A phenylalanine in a surface loop, next to a pair of prolines, marked the binding site on carboxylesterase NlhH from Nocardiopsaceae.

Target sequence: MTAQPDPALADYLSTQPDLRWDDTLDLAAERARETAESTAAPRLAEMADVRDTAIPGPDGAPDIPVRVYRPTTEPDLPVALYLHGGGFVVGGLDTHDNATRLLAEQARTVVVAADYRLAPEHTYPAAVEDAFAAYLWVLDNAAELGTDPRRVAVAGDSAGGFLATQVGFMAAERGVRAPFFQLLVYPSTGAGETESARTMADSSGMRPDDMNWYLRTFLGGYPAERLPAYFRPAHAPDLTCQPPTFVLTAELDPLRDDGAGYVRLLRQAGVAAQWRDSPGLVHSFLRFMHAVPAARAAAQPAFDAARAALHGEAA

Starting 68-residue minibinder: MSWEDFEREFPTEDARNQIRTYRRQIEEGDEPFDEEEFEQSARIFFKKHGLEESVDDFLEFVRSLLDS

Structure prediction before any mutation:
Amino acid sequence: MTAQPDPALADYLSTQPDLRWDDTLDLAAERARETAESTAAPRLAEMADVRDTAIPGPDGAPDIPVRVYRPTTEPDLPVALYLHGGGFVVGGLDTHDNATRLLAEQARTVVVAADYRLAPEHTYPAAVEDAFAAYLWVLDNAAELGTDPRRVAVAGDSAGGFLATQVGFMAAERGVRAPFFQLLVYPSTGAGETESARTMADSSGMRPDDMNWYLRTFLGGYPAERLPAYFRPAHAPDLTCQPPTFVLTAELDPLRDDGAGYVRLLRQAGVAAQWRDSPGLVHSFLRFMHAVPAARAAAQPAFDAARAALHGEAA
Amino acid sequence: MSWEDFEREFPTEDARNQIRTYRRQIEEGDEPFDEEEFEQSARIFFKKHGLEESVDDFLEFVRSLLDS
Repeated sequence: MTAQPDPALADYLSTQPDLRWDDTLDLAAERARETAESTAAPRLAEMADVRDTAIPGPDGAPDIPVRVYRPTTEPDLPVALYLHGGGFVVGGLDTHDNATRLLAEQARTVVVAADYRLAPEHTYPAAVEDAFAAYLWVLDNAAELGTDPRRVAVAGDSAGGFLATQVGFMAAERGVRAPFFQLLVYPSTGAGETESARTMADSSGMRPDDMNWYLRTFLGGYPAERLPAYFRPAHAPDLTCQPPTFVLTAELDPLRDDGAGYVRLLRQAGVAAQWRDSPGLVHSFLRFMHAVPAARAAAQPAFDAARAALHGEAA
Repeated sequence: MSWEDFEREFPTEDARNQIRTYRRQIEEGDEPFDEEEFEQSARIFFKKHGLEESVDDFLEFVRSLLDS
């Protein structure tokens, strides 16, 4: 039985463009449109400080722009590295500003949002190496950030959730301390054919051809045989290296079963993991919490889980 | 025994955070509980930290919470 979408969400989505994601799309225009829409949106949380700066990129790559969100003047807060969604081809600091503001406020954490390199200009492995470089920077710069280096979380939505998992695998591979916690919101985990992928195939922006295009563009011809065994987290040979995890999914999302299935795999590997589904919502609902009250409400369990993990609080 | 007693058996805050995450899984209860899956997870975790002798007590504690 197919679930019905939230009515306010349906109204909101009726105002959005219905795009085909392929080589004919004016990608620069879509990036600009998403940025403009996001910057016109009301701020959903005020911060004690918000600062844009840049950090060194990996291996002589360009500096990575970051935005540092400080919710209060409280010293020694934990810190979350935030990795935005957008299929590796769109998104940035502005498009996910409300998601990062709310995470910072609700979880009482500093948030460092990274503006990692996007495809097609910079194909795999650029984004994963930028995400990992940002993670190292957060670990190494706790004094400048005013944060506790023992409580560094990684968080991300959609493609950013994929990147958050890659940080954990890369930390294990490279002998770096694992993240303290990971927060994955409707993540891509590479599960392959799932029931939600079949039954929710017409979700706006998440059609099979769209998702194939994102992946092809992200990889840019990178040879499949050179991908790490953990490139698809759902097929990784060893999940024991992953930190305690919270996964938030959307009911009407082709990736719902990706997220739910990944929680099961983590648990089978001895990693504590929680899952929460979001009735009536679709992929990318963190992008419209300002316009859809149900989206804002559905995000709250993810923020609560991050707060509980980062501050040692009971539920 | 309490959740806090089991937390204190682990030497690092990273490991204690996993106990707290198990607690939220049990106490927030939004998904069907799968006892076999939970037991498998806990046994692997406790063994990883050299505490496999404590896991039966932990699982008994969790079962007592679910039976109440």

The binder's second helix ran from target Phe180 and Pro244 past Ala272 to Gln274. Its third helix faced target Arg264, Arg267 and the loop around Gly270. Throughout, residues numbered above 68 belong to the target and the rest to the binder. All structures and binding effects were computed, and none was measured.

## Variant 1: Y22A/F45T

Tyr22 in helix 2 rested on Ala272, while Phe45 in helix 3 grazed Gly270. Y22A/F45T was predicted to be strongly affinity-reducing. The variant could not be placed reliably on the target. Given their modest contacts, the rings may have mattered more for supporting the binder's own helices.

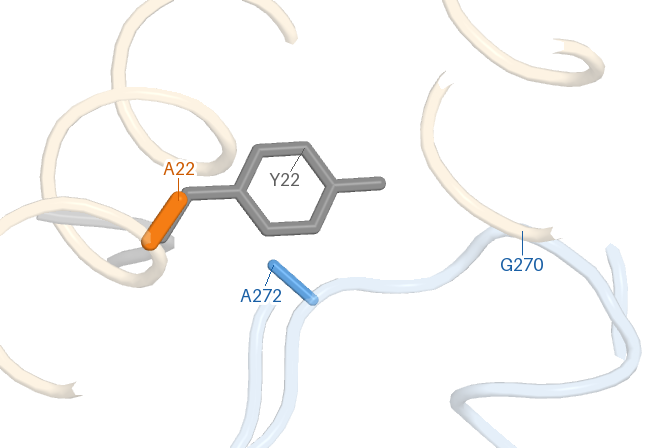
Y22A overlaid on the earlier pose near Gly270 and Ala272, with the old side chain gray, the new one orange and target residues blue. Here and below, any dashes link polar atoms that lie close in one sampled model; the text goes by what most predictions agree on, which may be fewer bonds.

## Variant 2: N17Q/D30N

Asn17 in helix 2 hydrogen-bonded to the Phe180 backbone and touched Phe180, Pro244 and Ala309; loop residue Asp30 formed a salt bridge with Arg276. N17Q/D30N left the modelled binder neither tighter nor looser and was not kept. The packing survived without either polar bond, suggesting that neither was essential.

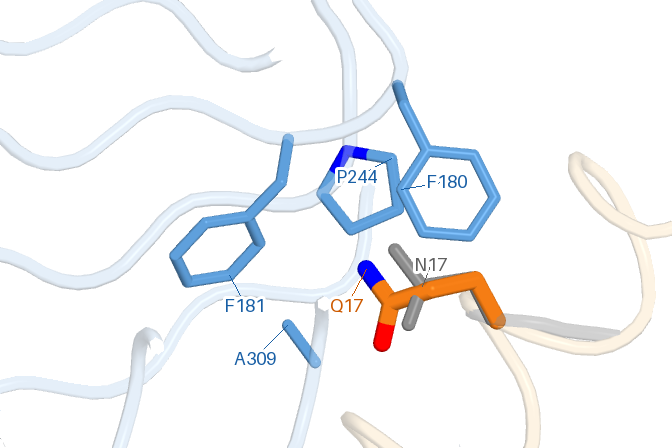
N17Q beside target Phe180, Phe181, Pro244 and Ala309.

## Variant 3: R24S

Arg24 in helix 2 hydrogen-bonded to Gln274 and lay against Ala308, Ala309 and Ala315. With R24S, predicted binding deteriorated relative to the start. Serine only brushed Gln274 and Ala308, and Asn17 lost contact with Pro244. Serine was probably too short to span the gap.

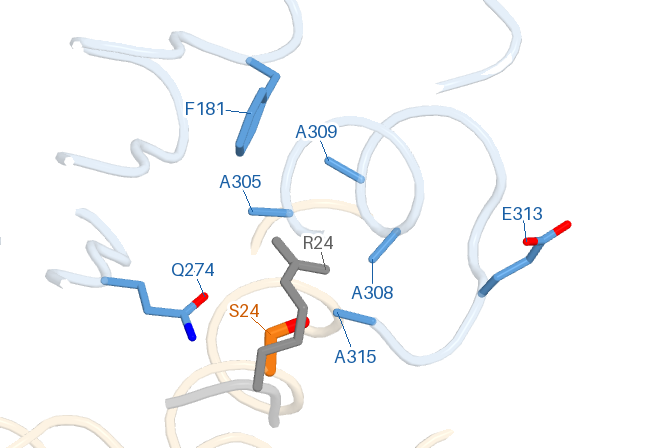
R24S near target Gln274, Ala308, Ala309 and Ala315.

## Variant 4: Q18D/E37M

Gln18 in helix 2 hydrogen-bonded to the Gly270 backbone and touched Val271 and Ala272; Glu37 in helix 3 paired with Arg264 and Arg267. Q18D/E37M was computed to be sharply affinity-reducing. No dependable complex emerged. A carboxylate near backbone carbonyls, the loss of the salt bridges, or both could have been responsible.

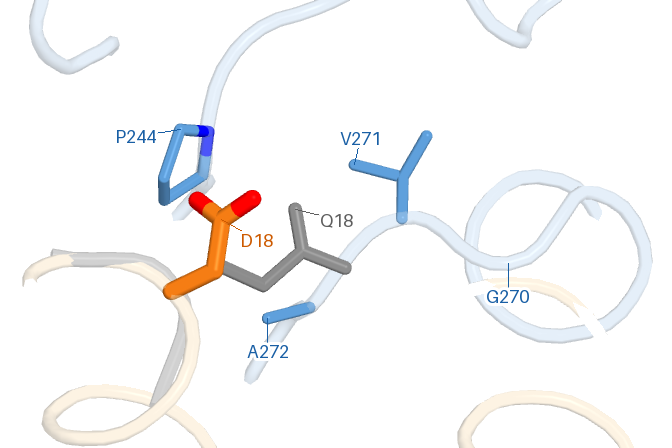
Q18D near target Pro244, Gly270, Val271 and Ala272.

## Variant 5: R20K/E37D

Arg20 in helix 2 lay against Gly312, and Glu37 reached Arg264 and Arg267. R20K/E37D was expected to make a much looser binder than the start. Its placement was uncertain. Both charges were conserved, so reach or shape probably mattered at one or both positions.

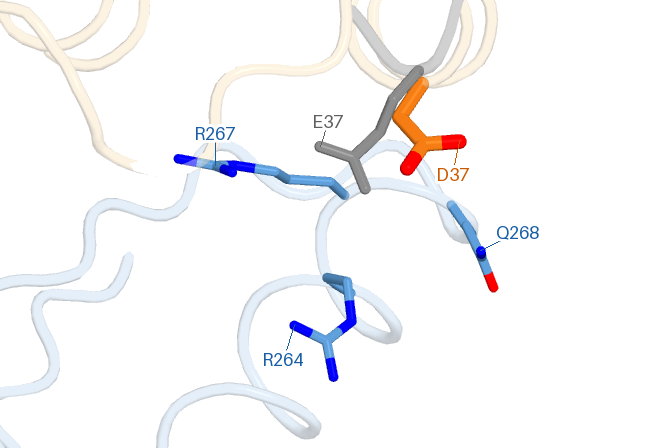
E37D near target Arg264, Arg267 and Gln268.

## Variant 6: N17L/K48R

Asn17 sat against Phe180, Pro244 and Ala309, and Lys48 in helix 3 hydrogen-bonded to the Thr240 backbone. With N17L/K48R, predicted binding improved, and this variant became the current lead.

Leu17 gave up the backbone hydrogen bond but added Phe181 to its contacts, plausibly suiting this nonpolar patch. Arg48 lay on Thr240 and bonded to the Ala269 and Gly270 backbone. Either mutation could have outweighed the loss of the Arg24–Ala309 contact and the Glu37–Arg264 salt bridge.

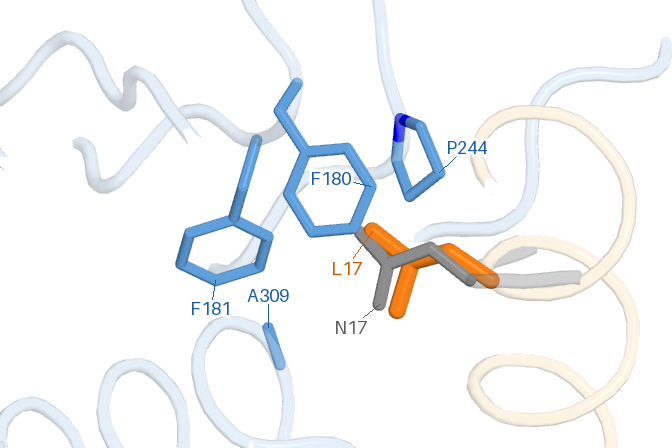
N17L beside target Phe180, Phe181, Pro244 and Ala309.

## Variant 7: R24F

In the current lead, Arg24 bonded to Gln274 and touched Ala308. R24F was predicted to be strongly affinity-reducing. No reliable binding mode was found. A rigid ring without a hydrogen-bond donor apparently could not replace the flexible, polar-tipped arginine.

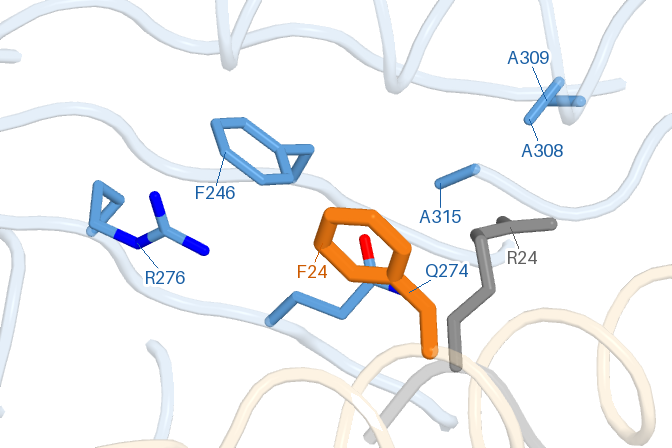
R24F near target Phe246, Gln274, Arg276 and Ala308.

## Variant 8: R20S/F45Y

Arg20 contacted Gly312, and Phe45 skimmed Gly270. R20S/F45Y made the modelled binder far looser than the current lead. The complex was poorly defined, and these small original contacts did not explain so large a loss.

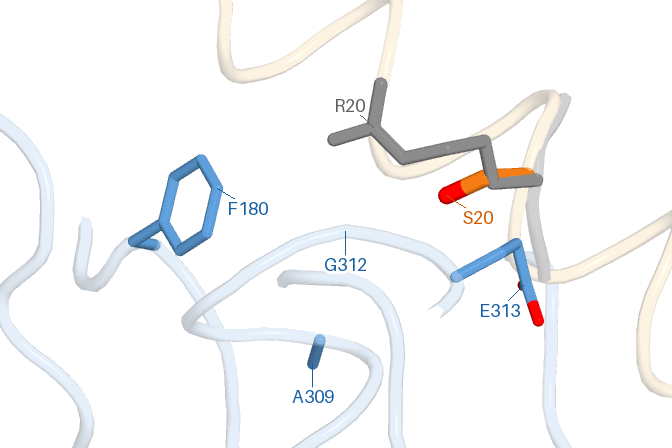
R20S near target Phe180, Ala309, Gly312 and Glu313.

## Variant 9: Q18N/P32L

Gln18 bonded to the Gly270 backbone, whereas loop residue Pro32 had no consistent target contact. With Q18N/P32L, computed binding improved, and both mutations joined the current lead.

Asn18 bonded to the Ala272 backbone and touched Pro244, while Leu32 reached Ala260, Val263 and Trp275. Gln25 gained a hydrogen bond to the Ala273 backbone and Asp30 met Trp275, although Glu37 left Arg267 and Ile44 left Ala269. New hydrophobic burial and a closer fit along the target strand may both have contributed.

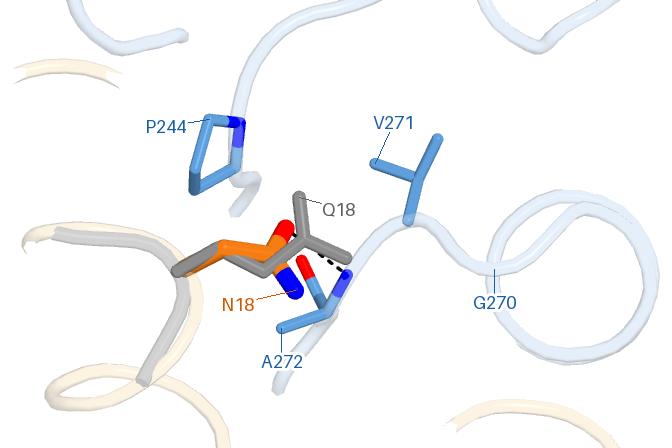
Q18N near target Pro244, Gly270, Val271 and Ala272.

## Variant 10: E37K/I44L

Glu37 now paired with Arg264 and hydrogen-bonded to Gln268; Ile44 in helix 3 covered Gly270. E37K/I44L was computed to be severely affinity-reducing. The variant had no trustworthy docked position. Repulsion between lysine and the target arginines was a plausible cause, though I44L was not tested separately.

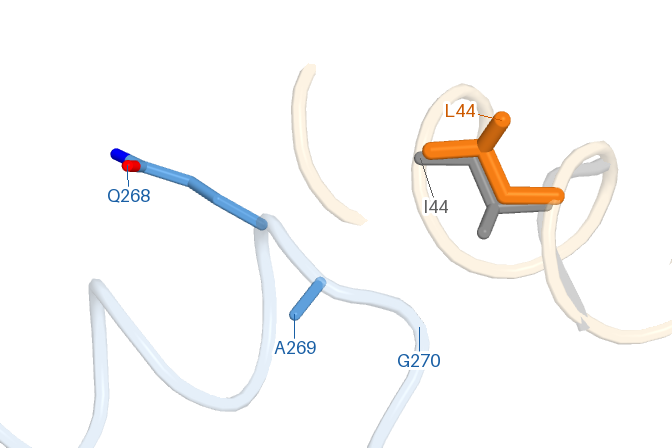
I44L overlaid on the earlier pose near target Gln268, Ala269 and Gly270.

## Variant 11: L17I/R24T

Leu17 touched Phe180, Phe181, Pro244 and Ala309, while Arg24 bonded to Gln274 and lay along nearby alanines. L17I/R24T was expected to give a much looser binder than the current lead. Ile17 missed Phe181, Thr24 scarcely reached Gln274, and Gln25 and Glu28 lost their hydrogen bonds to the strand. Although Glu37 regained Arg267, the β-branched replacements seemed to lack the necessary reach.

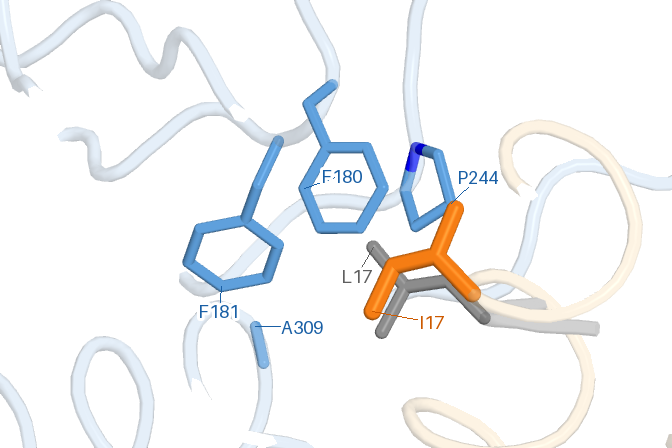
L17I beside target Phe180, Phe181, Pro244 and Ala309.

## Variant 12: D14R

Asp14 in helix 2 made only glancing contact with Phe180 and Pro244. With D14R, predicted binding improved, and the mutation was carried into the current lead. Arg14 lay across Phe180, Pro243 and Pro244 and hydrogen-bonded to the Cys241 backbone, while Arg48 lost its bond to Gly270. The long side chain probably helped by covering the rings while delivering a donor to the backbone.

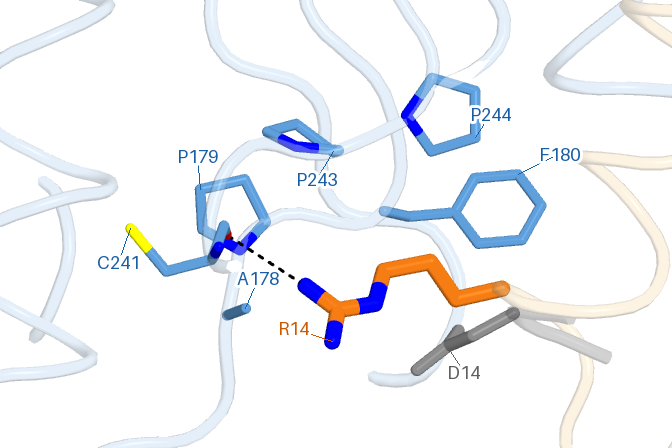
D14R near target Phe180, Cys241, Pro243 and Pro244.

## Variant 13: E13D/Y22F

Glu13 in helix 2 touched Phe180, and Tyr22 touched Ala272. E13D/Y22F was predicted to be affinity-neutral and was not adopted. Both contacts persisted, Asp13 formed a salt bridge with Arg150, and Asn18 gained a bond to the Gly270 backbone. The added polar contacts apparently brought little net benefit.

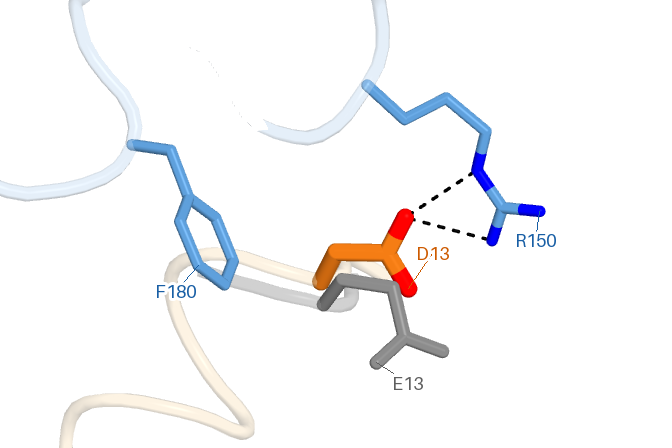
E13D near target Arg150 and Phe180.

## Variant 14: E13D

Glu13, beside Phe180, was next shortened on its own. E13D left the modelled binder neither tighter nor looser, and the current lead stood. Asp13 still touched Phe180, but the Arg150 salt bridge did not recur, suggesting that it was marginal.

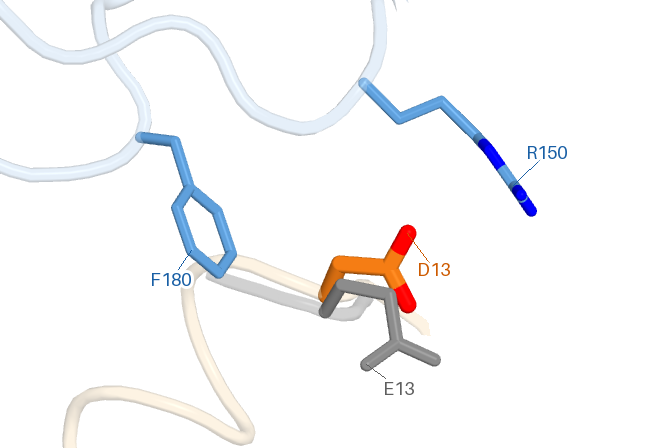
E13D as a single mutation near target Arg150 and Phe180.

## Variant 15: S2T/Y22F

Ser2, near the amino terminus, had no stable target contact; Tyr22 rested on Ala272. With S2T/Y22F, computed binding remained about the same, and neither mutation was kept. Thr2 stayed out of the interface and Phe22 retained Ala272, so the tyrosine hydroxyl appeared dispensable. Asn18 gained a backbone bond to Gly270 as Arg14 lost its bond to Cys241.

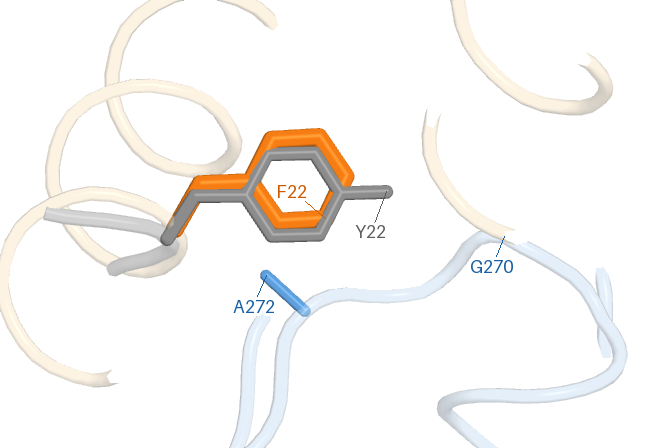
Y22F near target Gly270 and Ala272.

## Variant 16: N18R/E37W

Asn18 fitted against Pro244 and Ala272, while Glu37 paired with Arg264 and touched Gln268. N18R/E37W was predicted to be strongly affinity-reducing. No convincing bound arrangement remained. Crowding by either bulky residue, or removal of the original polar bonds, could have accounted for this.

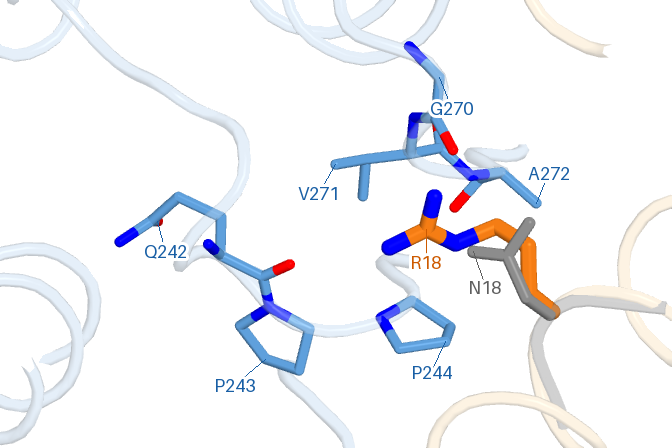
N18R overlaid on the earlier pose near target Pro243, Pro244, Gly270 and Ala272.

## Variant 17: L17V/Y22L

Leu17 occupied the patch around Phe180 and Phe181, and Tyr22 covered Ala272. L17V/Y22L was expected to make the binder far looser than the current lead. Leu22 retained Ala272, but Val17 missed Phe181 and Arg14 came away from both prolines. As with isoleucine, a poorer fit at position 17 was plausible, though losing the ring at 22 may also have mattered.

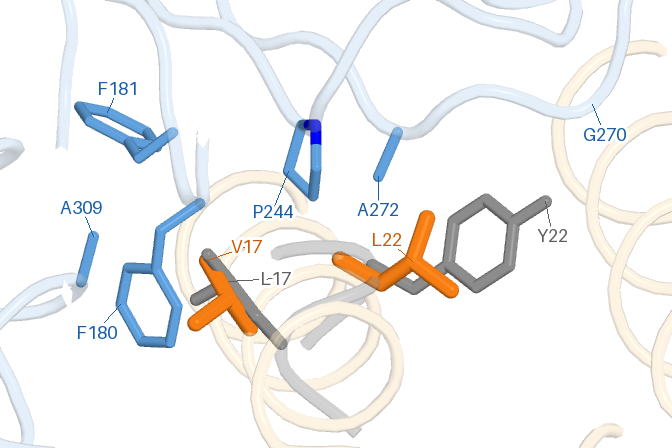
L17V/Y22L near target Phe180, Phe181, Pro244 and Ala272.

## Final design and site preferences

The best design was variant 12, carrying D14R/L17 from N17L together with Q18N/P32L/K48R. It formed a confidently modelled interface and was predicted to bind far better than the start.

Final sequence: MSWEDFEREFPTERARLNIRTYRRQIEEGDELFDEEEFEQSARIFFKRHGLEESVDDFLEFVRSLLDS

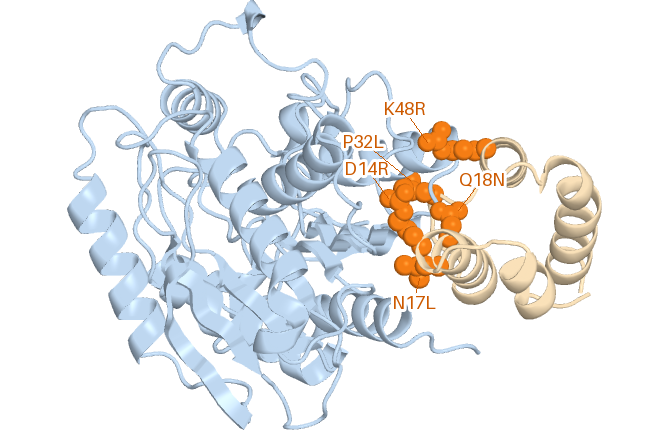
The final complex, with the target pale blue, the binder pale orange and side chains that differ from the start as orange spheres.

The predictions favored an interface carried by helix 2, with a long arginine at 14 across Phe180 and the prolines and another at 24 reaching Gln274. Single mutations supported both choices. Paired mutations pointed to leucine at 17 reaching Phe181, a compact amide at 18 bonding to the Ala272 backbone, a hydrophobic residue at 32 against Val263 and Trp275, and arginine at 48 beside Thr240.

The predictions also favored retaining Glu37 opposite the target arginines, Arg20, and the rings at 22 and 45, although none was tested alone. Either acid served at 13, as did tyrosine or phenylalanine at 22. The changes to avoid were short or aromatic residues at 24 and, on paired evidence only, β-branched residues at 17, charged residues at 18 and replacements for Glu37.